Designing a minibinder against a CopY family regulator

Our target is a CopY family transcriptional regulator from unclassified Chloroflexota, possibly a single domain of it: MPDQGGTPPGPHEPAIEDVLGPLGAAVMREVWARGEASVSTVVEALNDERPRPLAYTTVMTIMARLFERGFLERERRGRQHVYRAAGDEASLIETMGGQAVDRLLARYGATALRRFAHRLADADPDLRDQILELASRRTR

Our starting design is a minibinder of 94 residues: SGDADAVDAAWFLRTDSIFSTFERETERFERVAGPALDRLLELRRKGPRMTPAERAEAEALIDFIADEIARYSNIVRDLVEAMRELKRESAAAR

Co-folded model of the target and the binder:
Amino acid sequence: MPDQGGTPPGPHEPAIEDVLGPLGAAVMREVWARGEASVSTVVEALNDERPRPLAYTTVMTIMARLFERGFLERERRGRQHVYRAAGDEASLIETMGGQAVDRLLARYGATALRRFAHRLADADPDLRDQILELASRRTR
Amino acid sequence: SGDADAVDAAWFLRTDSIFSTFERETERFERVAGPALDRLLELRRKGPRMTPAERAEAEALIDFIADEIARYSNIVRDLVEAMRELKRESAAAR
């Protein structure tokens, strides 16, 4: 077996790249380094080293989504937004939970169904069994 | 070369879309299935005292809740598989 799981992450495990991927992490690093940044500032910084530049609208969309997910805060300043990080790397990873596939299952799929199944089982186990049997026939 | 940047941008946008869909569908499931269960349990507490109309409502609620569980389970599975595929694509591109 290849030893992919044996490659140690850096000193910040889990890292923001595990949560947001390389580009999301690069945006966050630019904002952290500057304290605050507009979309155009981040676009310039990211494109400085790139042979094919990222479109302004791509970076704008990423930053707006990071704001919506709670990784960035923003303030309107004139006609544009100025963004800042909502916290440092460790606090944001802890606050937002891991975005790894297994954590996504635990957070959104299994946790919601487990909570609901708990209510069913506590209230009426025969009802739970009936509902879960019907659902299993309709799942897939 | 610069192809890795395009892959990284697509990766972010696709994973963000998957994450947003998880959040939206989970919130919908809880908003819809929760009150349906509350009503069903209220009717079930009556036991034999349920009227025929109430028994029909309870059976309809059982059916509805089963559909919502199945719908949500299928969405979660599809999104998890999409995320796993993205992870494999990202690893192969590096």
């Amino acid at each position: 077996m290849p030893d992919q799981g044996g490659t140690p992450p850096g000193p910040h495990e889990p890292a923001i790249e595990d949560v947001l991927g390389p580009l999301g992490a690069a945006v966050m690093r630019e904002v952290w380094a500057r304290g605050e940044a507009s979309v155009s500032t981040v676009v310039e910084a990211l494109n400085d080293e790139r042979p094919r530049p990222l479109a302004y609208t791509t970076v704008m969309t990423i930053m707006a989504r990071l704001f919506e997910r709670g990784f960035l805060e923003r303030e309107r300043r004139g006609r544009q937004h100025v963004y800042r990080a909502a916290g440092d790397e460790a606090s944001l990873i802890e606050t937002m939970g891991g975005q790894a596939v297994d954590r996504l299952l635990a957070r959104y799929g299994a946790t919601a169904l487990r909570r609901f199944a708990h209510r069913l089982a506590d209230a009426d186990p025969d009802l739970r069994d009936q509902i879960l049997e019907l659902a299993s026939r309709r799942t897939r | 070369s610069g192809d890795a940047d395009a892959v990284d941008a697509a990766w972010f946008l696709r994973t963000d879309s998957i994450f947003s869909t998880f959040e939206r569908e989970t919130e919908r499931f809880e908003r819809v299935a929760g009150p349906a269960l509350d009503r069903l349990l209220e009717l079930r507490r009556k036991g034999p005292r349920m009227t025929p109309a109430e028994r029909a409502e309870a059976e309809a609620l059982i059916d509805f809740i089963a559909d919502e569980i199945a719908r949500y389970s299928n969405i979660v599975r599809d999104l998890v598989e999409a995320m796993r595929e993205l992870k494999r694509e990202s690893a192969a591109a590096r």

The binder lays two long helices across a mostly helical site. At one end, the target presents Pro22, Ile62 and Leu66, bordered by Arg50 and Arg65. The site continues past target Val101 and Leu105 to a hydrophobic stretch around Phe116, Leu127 and Ile131, edged by Arg115, Arg119 and Arg138.

All the structures and outcomes here are computed predictions, not measurements. We compare each candidate with the current lead, the best design so far, and carry substitutions forward only when they improve on it.

We begin with p.Ala70Asp + p.Arg94Leu. Binder Ala70, in the second helix, rests against target Ala135 and Arg138, while the terminal Arg94 touches target Pro22. The pair is predicted to be damaging. Asp70 keeps the same neighbours, but Leu94 has no lasting contact, and binder Asp63 and Asn74 lose hydrogen bonds to the target's tail. A larger, charged residue at 70 may disturb that tail, though either substitution could be responsible.

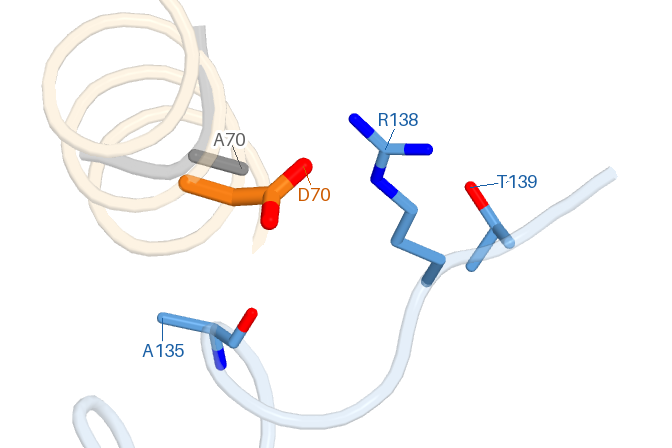
Here p.Ala70Asp appears with the old side chain in gray, the new one in orange, and target Ala135, Arg138 and Thr139 in blue. Each close-up shows one of several predicted models, with close polar atoms joined by dashes; the text follows the consensus of the predictions, so the two can differ.

Next comes p.Ala33Leu + p.Ile62Ala. In the binder's first helix, Ala33 meets target Phe116; in the second, Ile62 lies against target Leu127, Gln130 and Ile131. This candidate is predicted to bind more weakly. Ala62 reaches only Ile131, and although Leu33 still meets Phe116, binder Phe29 no longer does. Lost packing at 62 and crowding at 33 are both plausible causes.

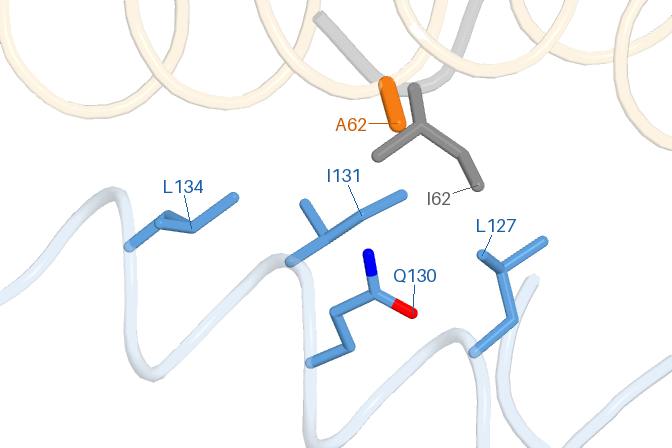
The substitution p.Ile62Ala is shown with target Leu127, Gln130, Ile131 and Leu134.

Consider p.Ala9Leu + p.Leu41Arg, both in the first helix. Ala9 grazes target Leu23 and Thr58, and Leu41 sits on target Ala123. The pair is predicted to be tolerated. Leu9 settles against target Leu23, Thr58 and Ile62, and Arg41 stays on Ala123, so added contact need not bring a net gain.

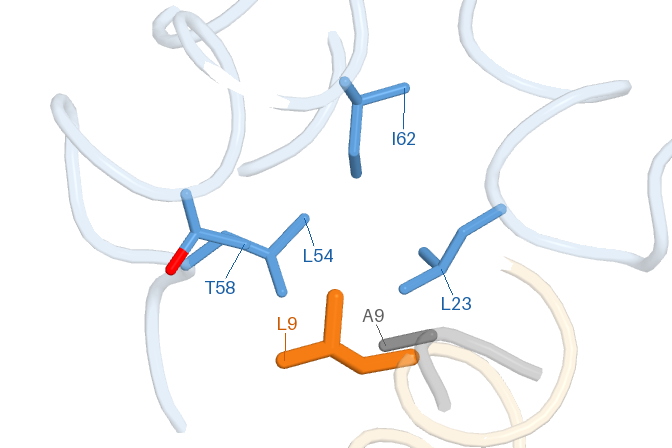
Target Leu23, Leu54, Thr58 and Ile62 are drawn around p.Ala9Leu.

With p.Phe19Met, we replace a first-helix ring that touches target Arg69 and Leu104. The prediction hardly moves. Methionine retains only Arg69, suggesting that the Leu104 contact is dispensable.

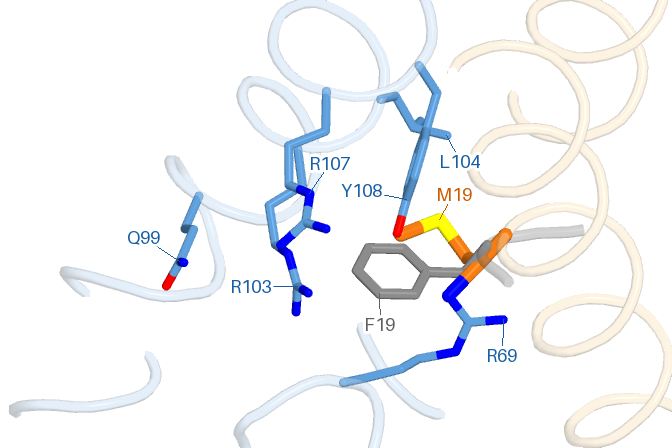
This view shows p.Phe19Met near target Arg69, Leu104 and Tyr108.

In the same helix, p.Trp11Thr removes an indole lying over target Leu20 and Gly21. The candidate comes out level in the prediction. Threonine makes no persistent contact, so that large ring apparently contributes little.

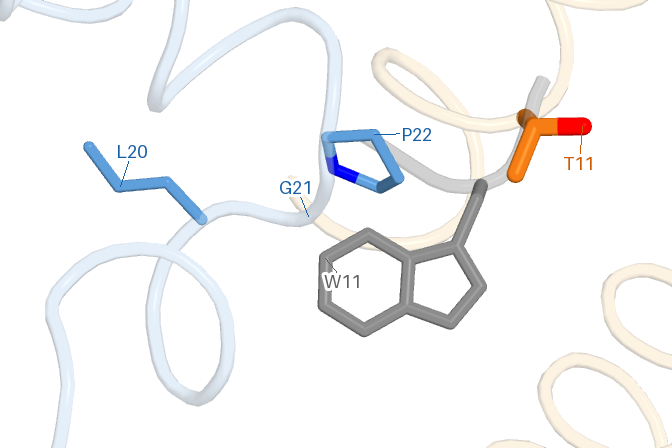
We see p.Trp11Thr beside target Leu20, Gly21 and Pro22.

Now take p.Ser90His, late in the second helix, where serine has no regular partner on the target. The modelled interface improves. Histidine lies against target Pro22, and binder Asp8 gains contact with target Leu23. The imidazole probably offers the proline ring a flat surface that serine cannot. This becomes the current lead.

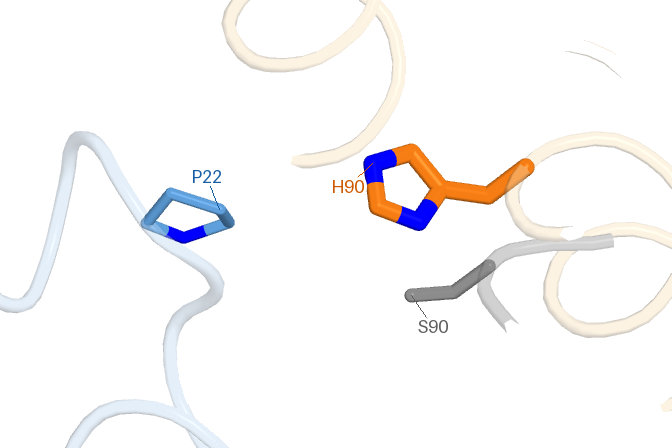
Target Pro22 is shown with p.Ser90His.

The substitution p.Glu59Gln neutralizes a second-helix residue that stays clear of the target. It is expected neither to help nor to hurt. Glutamine only brushes target Gln130, probably too lightly to matter.

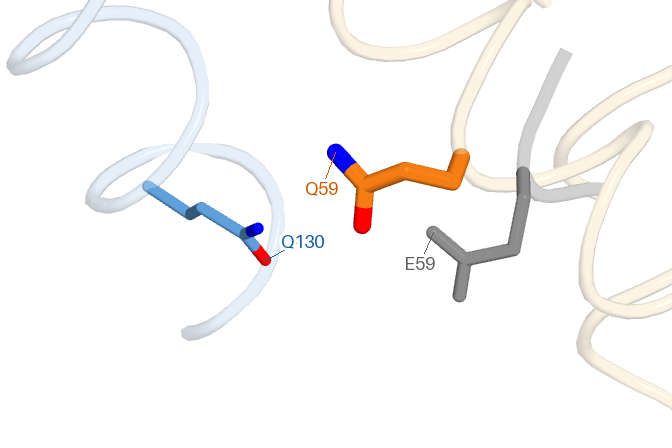
Here p.Glu59Gln is drawn near target Gln130.

Then we have p.Asp5Thr + p.Ile65Pro. Asp5, early in the first helix, forms a salt bridge with target Arg50 and touches target Leu54. Ile65, within the second helix, contacts target Phe116 and Ile131. This candidate comes out far behind in the prediction. Thr5 trades the salt bridge for a hydrogen bond, while Pro65 keeps the same partners. Proline lacks the backbone hydrogen that a helix needs, so strain is a likely contributor, but we cannot separate it from the lost charge.

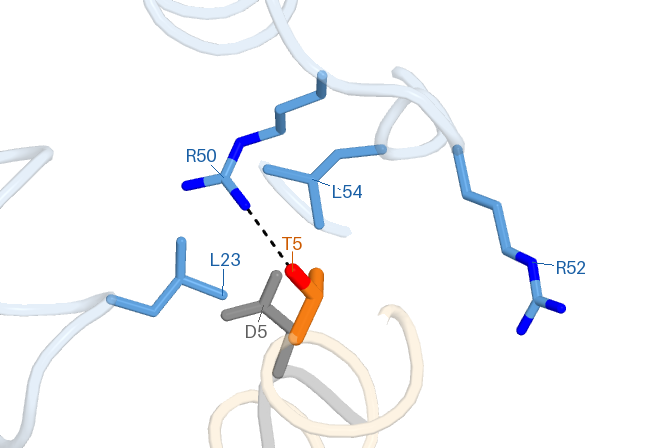
The view of p.Asp5Thr includes target Leu23, Arg50, Arg52 and Leu54.

In p.Tyr72Gln, the outgoing second-helix ring covers target Gly109, Ala112 and Leu113. The change is predicted to be tolerated. Glutamine holds only Leu113, but binder Phe29 and Glu30 now reach Ala112, which may compensate.

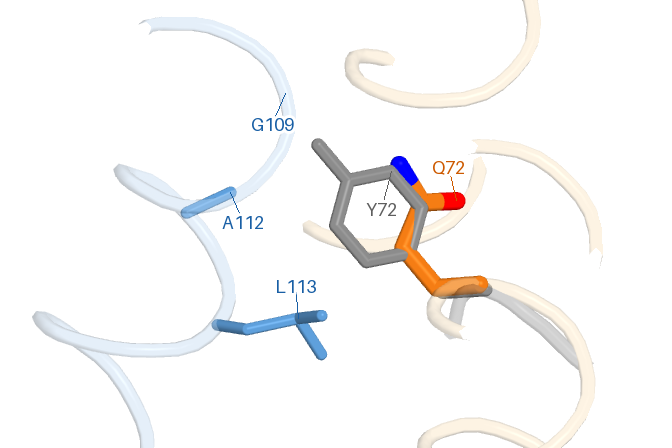
Target Gly109, Ala112 and Leu113 accompany p.Tyr72Gln.

With p.Leu41Val, we return to the leucine resting on target Ala123. Predicted binding is about the same. Valine scarcely reaches Ala123, and together with the earlier arginine, this suggests an undemanding position.

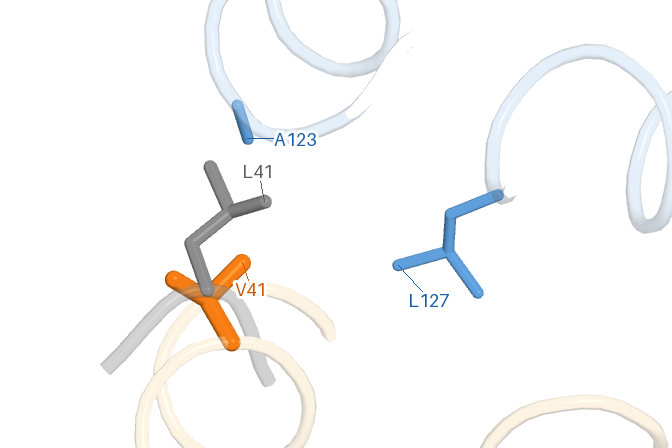
We see p.Leu41Val with target Ala123 and Leu127.

At the binder's amino terminus, p.Ser1Glu alters a residue that skims target Pro51. The modelled interface is no better or worse. Glutamate skims Pro51 too, and some added packing between binder Asp5 and target Arg50 brings no evident benefit.

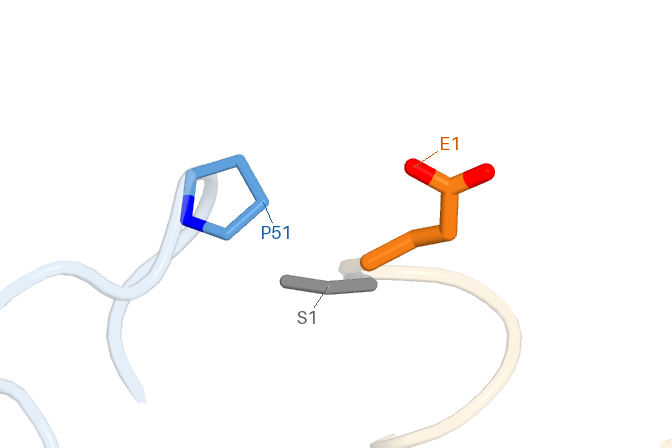
This close-up shows p.Ser1Glu and target Pro51.

The substitution p.Met50Arg falls in the loop between the binder's helices, where methionine has no settled target contact. It is predicted to be neutral. The new arginine also finds no partner, and a salt bridge appearing between binder Asp3 and target Arg52 seems to add little.

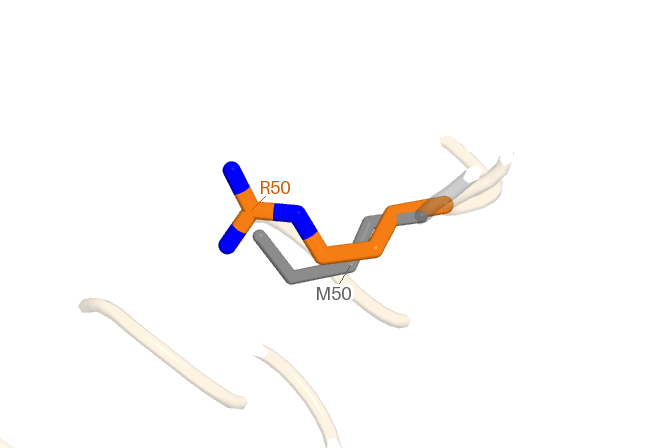
The substitution p.Met50Arg is shown with no target residue close enough to draw.

For p.Leu79Met, the original second-helix leucine just reaches target Leu105. The prediction is a draw. Methionine makes the same glancing contact, as we might expect from a conservative exchange at the margin.

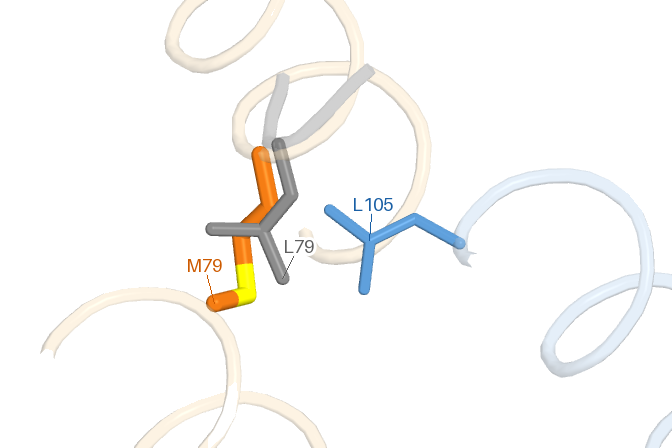
Target Leu105 is drawn beside p.Leu79Met.

Now p.Asp5Ile changes only the aspartate that pairs with target Arg50 and touches target Leu54. This is expected to hurt. Isoleucine contacts both residues but cannot form the salt bridge, which suggests that the negative charge is what matters here.

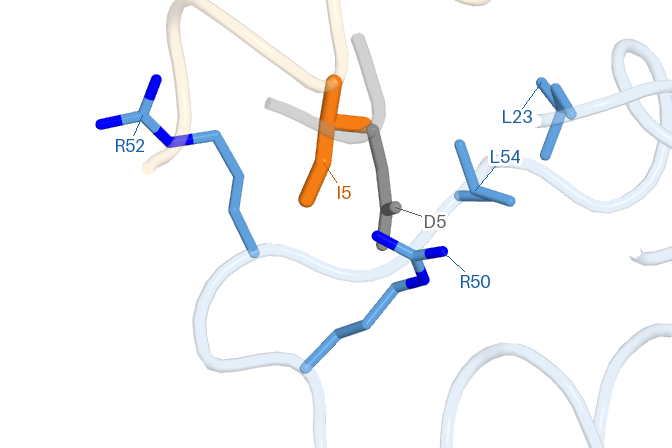
Here p.Asp5Ile appears among target Leu23, Arg50, Arg52 and Leu54.

In the second helix, p.Lys87Asn replaces a lysine with no consistent target contact. The candidate is predicted to bind more tightly. Asparagine lightly touches target Asp102, while binder Asp5 gains packing against target Arg50, and binder Thr15 against target Val101. The benefit may be indirect, through a small shift in how the binder sits. Asn87 joins His90 in the current lead.

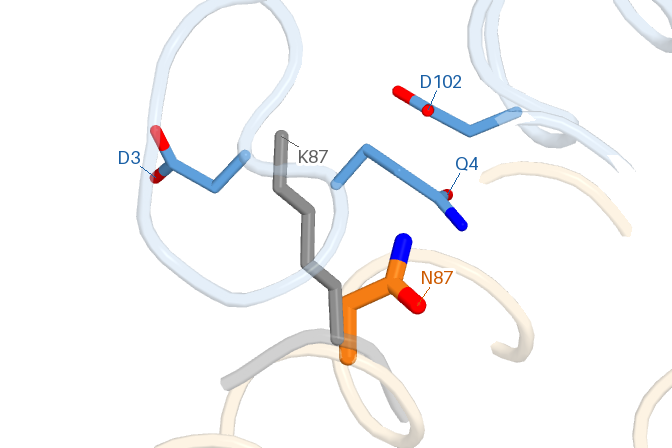
The view of p.Lys87Asn includes target Asp3, Gln4 and Asp102.

With p.Phe19Tyr, we add a hydroxyl to a ring that, in the current lead, leans on target Leu105. Predicted binding is essentially unchanged. Tyrosine instead meets target Arg69, Val101 and Leu104. As the methionine also suggested, different bulky side chains seem to serve here.

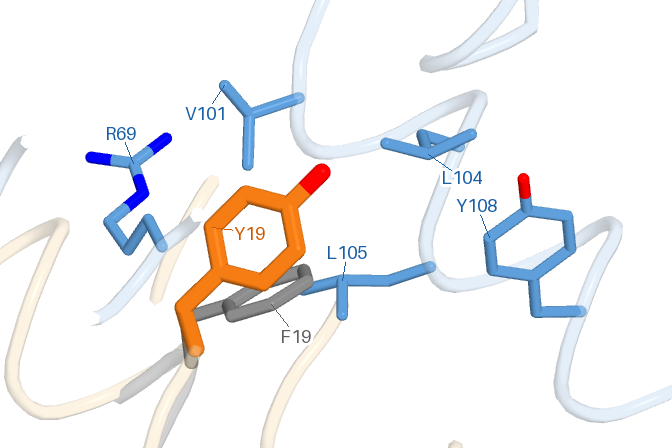
Target Arg69, Val101, Leu104, Leu105 and Tyr108 surround p.Phe19Tyr.

Consider p.Ile69Glu + p.Asn74Glu, both in the second helix. Ile69 contacts target Phe116 and Ala135; Asn74 lies against target Thr139 and Arg140, hydrogen bonding to the latter's backbone. The modelled interface deteriorates. Glu74 gains a salt bridge to Arg140, but Glu69 loses Phe116, and backbone hydrogen bonds along the target's tail disappear. Charge in a hydrophobic patch is probably costly, although both substitutions may share the blame.

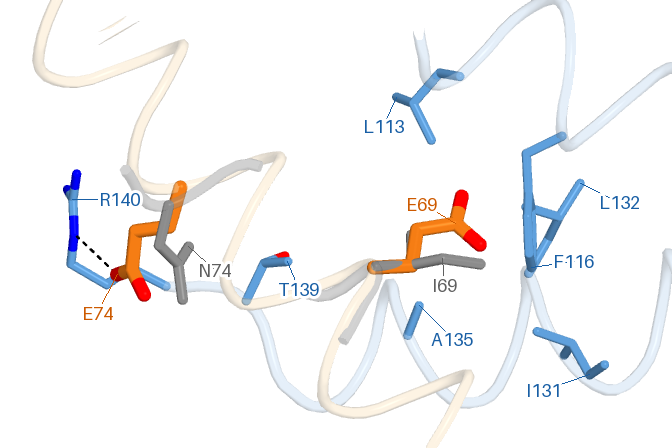
We see p.Ile69Glu + p.Asn74Glu with target residues including Phe116, Ala135, Thr139 and Arg140.

Next is p.Gly34Glu + p.Met83Gln. Gly34, in the first helix, grazes target Phe116 and Arg119, while Met83, in the second, contacts target Val101, Asp102 and Leu105. The pair is predicted to be advantageous. Glu34 rests against Phe116 and forms a salt bridge with Arg119, and Gln83 keeps methionine's neighbours. The new charge pair and a steadier helix without glycine are plausible reasons, but neither substitution is tested alone. Both enter the current lead.

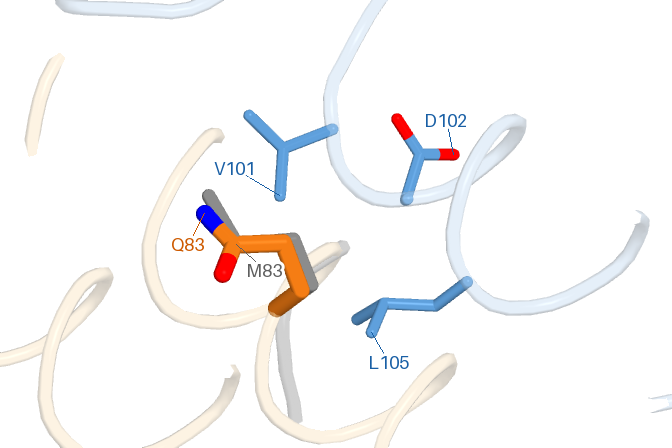
This close-up shows p.Met83Gln with target Val101, Asp102 and Leu105.

The substitution p.Pro35Ala changes a first-helix residue that has no sustained contact with the target. It comes out ahead in the prediction and is kept. Alanine has no partner either, and binder Ala70 loses touch with target Ala135, so contacts do not explain the gain. Removing proline may allow a more regular helix.

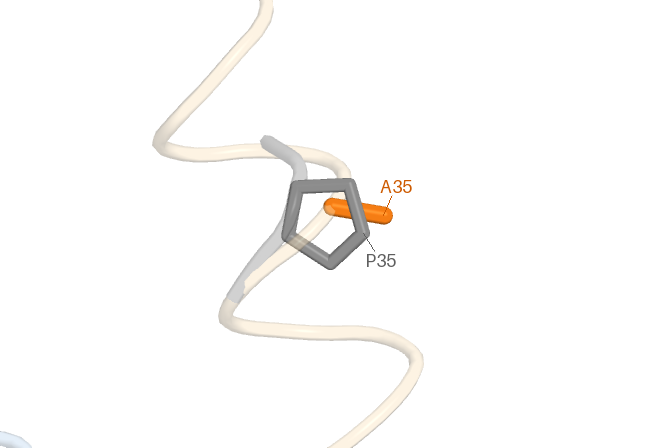
Here p.Pro35Ala appears with no target residue near enough to be drawn.

Our best design therefore carries p.Gly34Glu + p.Pro35Ala + p.Met83Gln + p.Lys87Asn + p.Ser90His, and comes out far ahead of the start in the prediction, with a confidently modelled interface. Its sequence is: SGDADAVDAAWFLRTDSIFSTFERETERFERVAEAALDRLLELRRKGPRMTPAERAEAEALIDFIADEIARYSNIVRDLVEAQRELNREHAAAR

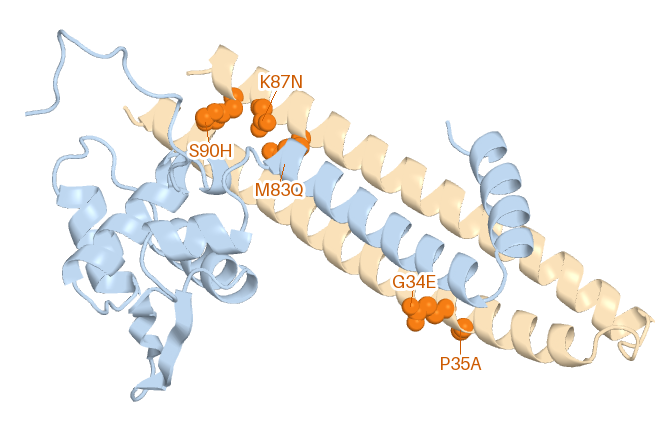
The whole complex shows the target in pale blue and the binder in pale orange, with side chains that differ from the start as orange spheres.

So what does this target want? The predictions favor a hydrophobic face, built from binder Phe29, Leu37, Ile62, Ile65 and Ile69, against the target surface around Phe116, Leu127 and Ile131. At the other end, binder Phe12 covers target Ile62 and Leu66, and a histidine at binder position 90 suits target Pro22. Nearby, the models favor Asn87 on the binder and accommodate Gln83.

Around this packing, the predictions favor acidic side chains facing the target's arginines. The clearest case is binder Asp5 with target Arg50. The model also pairs binder Asp16 with target Arg65, binder Glu30 with target Arg115, binder Glu34 and Asp38 with target Arg119, and binder Asp63 and Asp67 with target Arg138, though none of these is tested alone. Binder positions 11, 19, 41 and 72 accept the replacements tried despite touching the target.

The predictions argue against removing the charge at binder position 5 and against proline within the helices. From paired substitutions, and so less certainly, they also discourage shrinking binder Ile62 while enlarging Ala33, placing acids at 69 or 70, and giving up the hydrogen bond from binder Asn74 to the target's tail.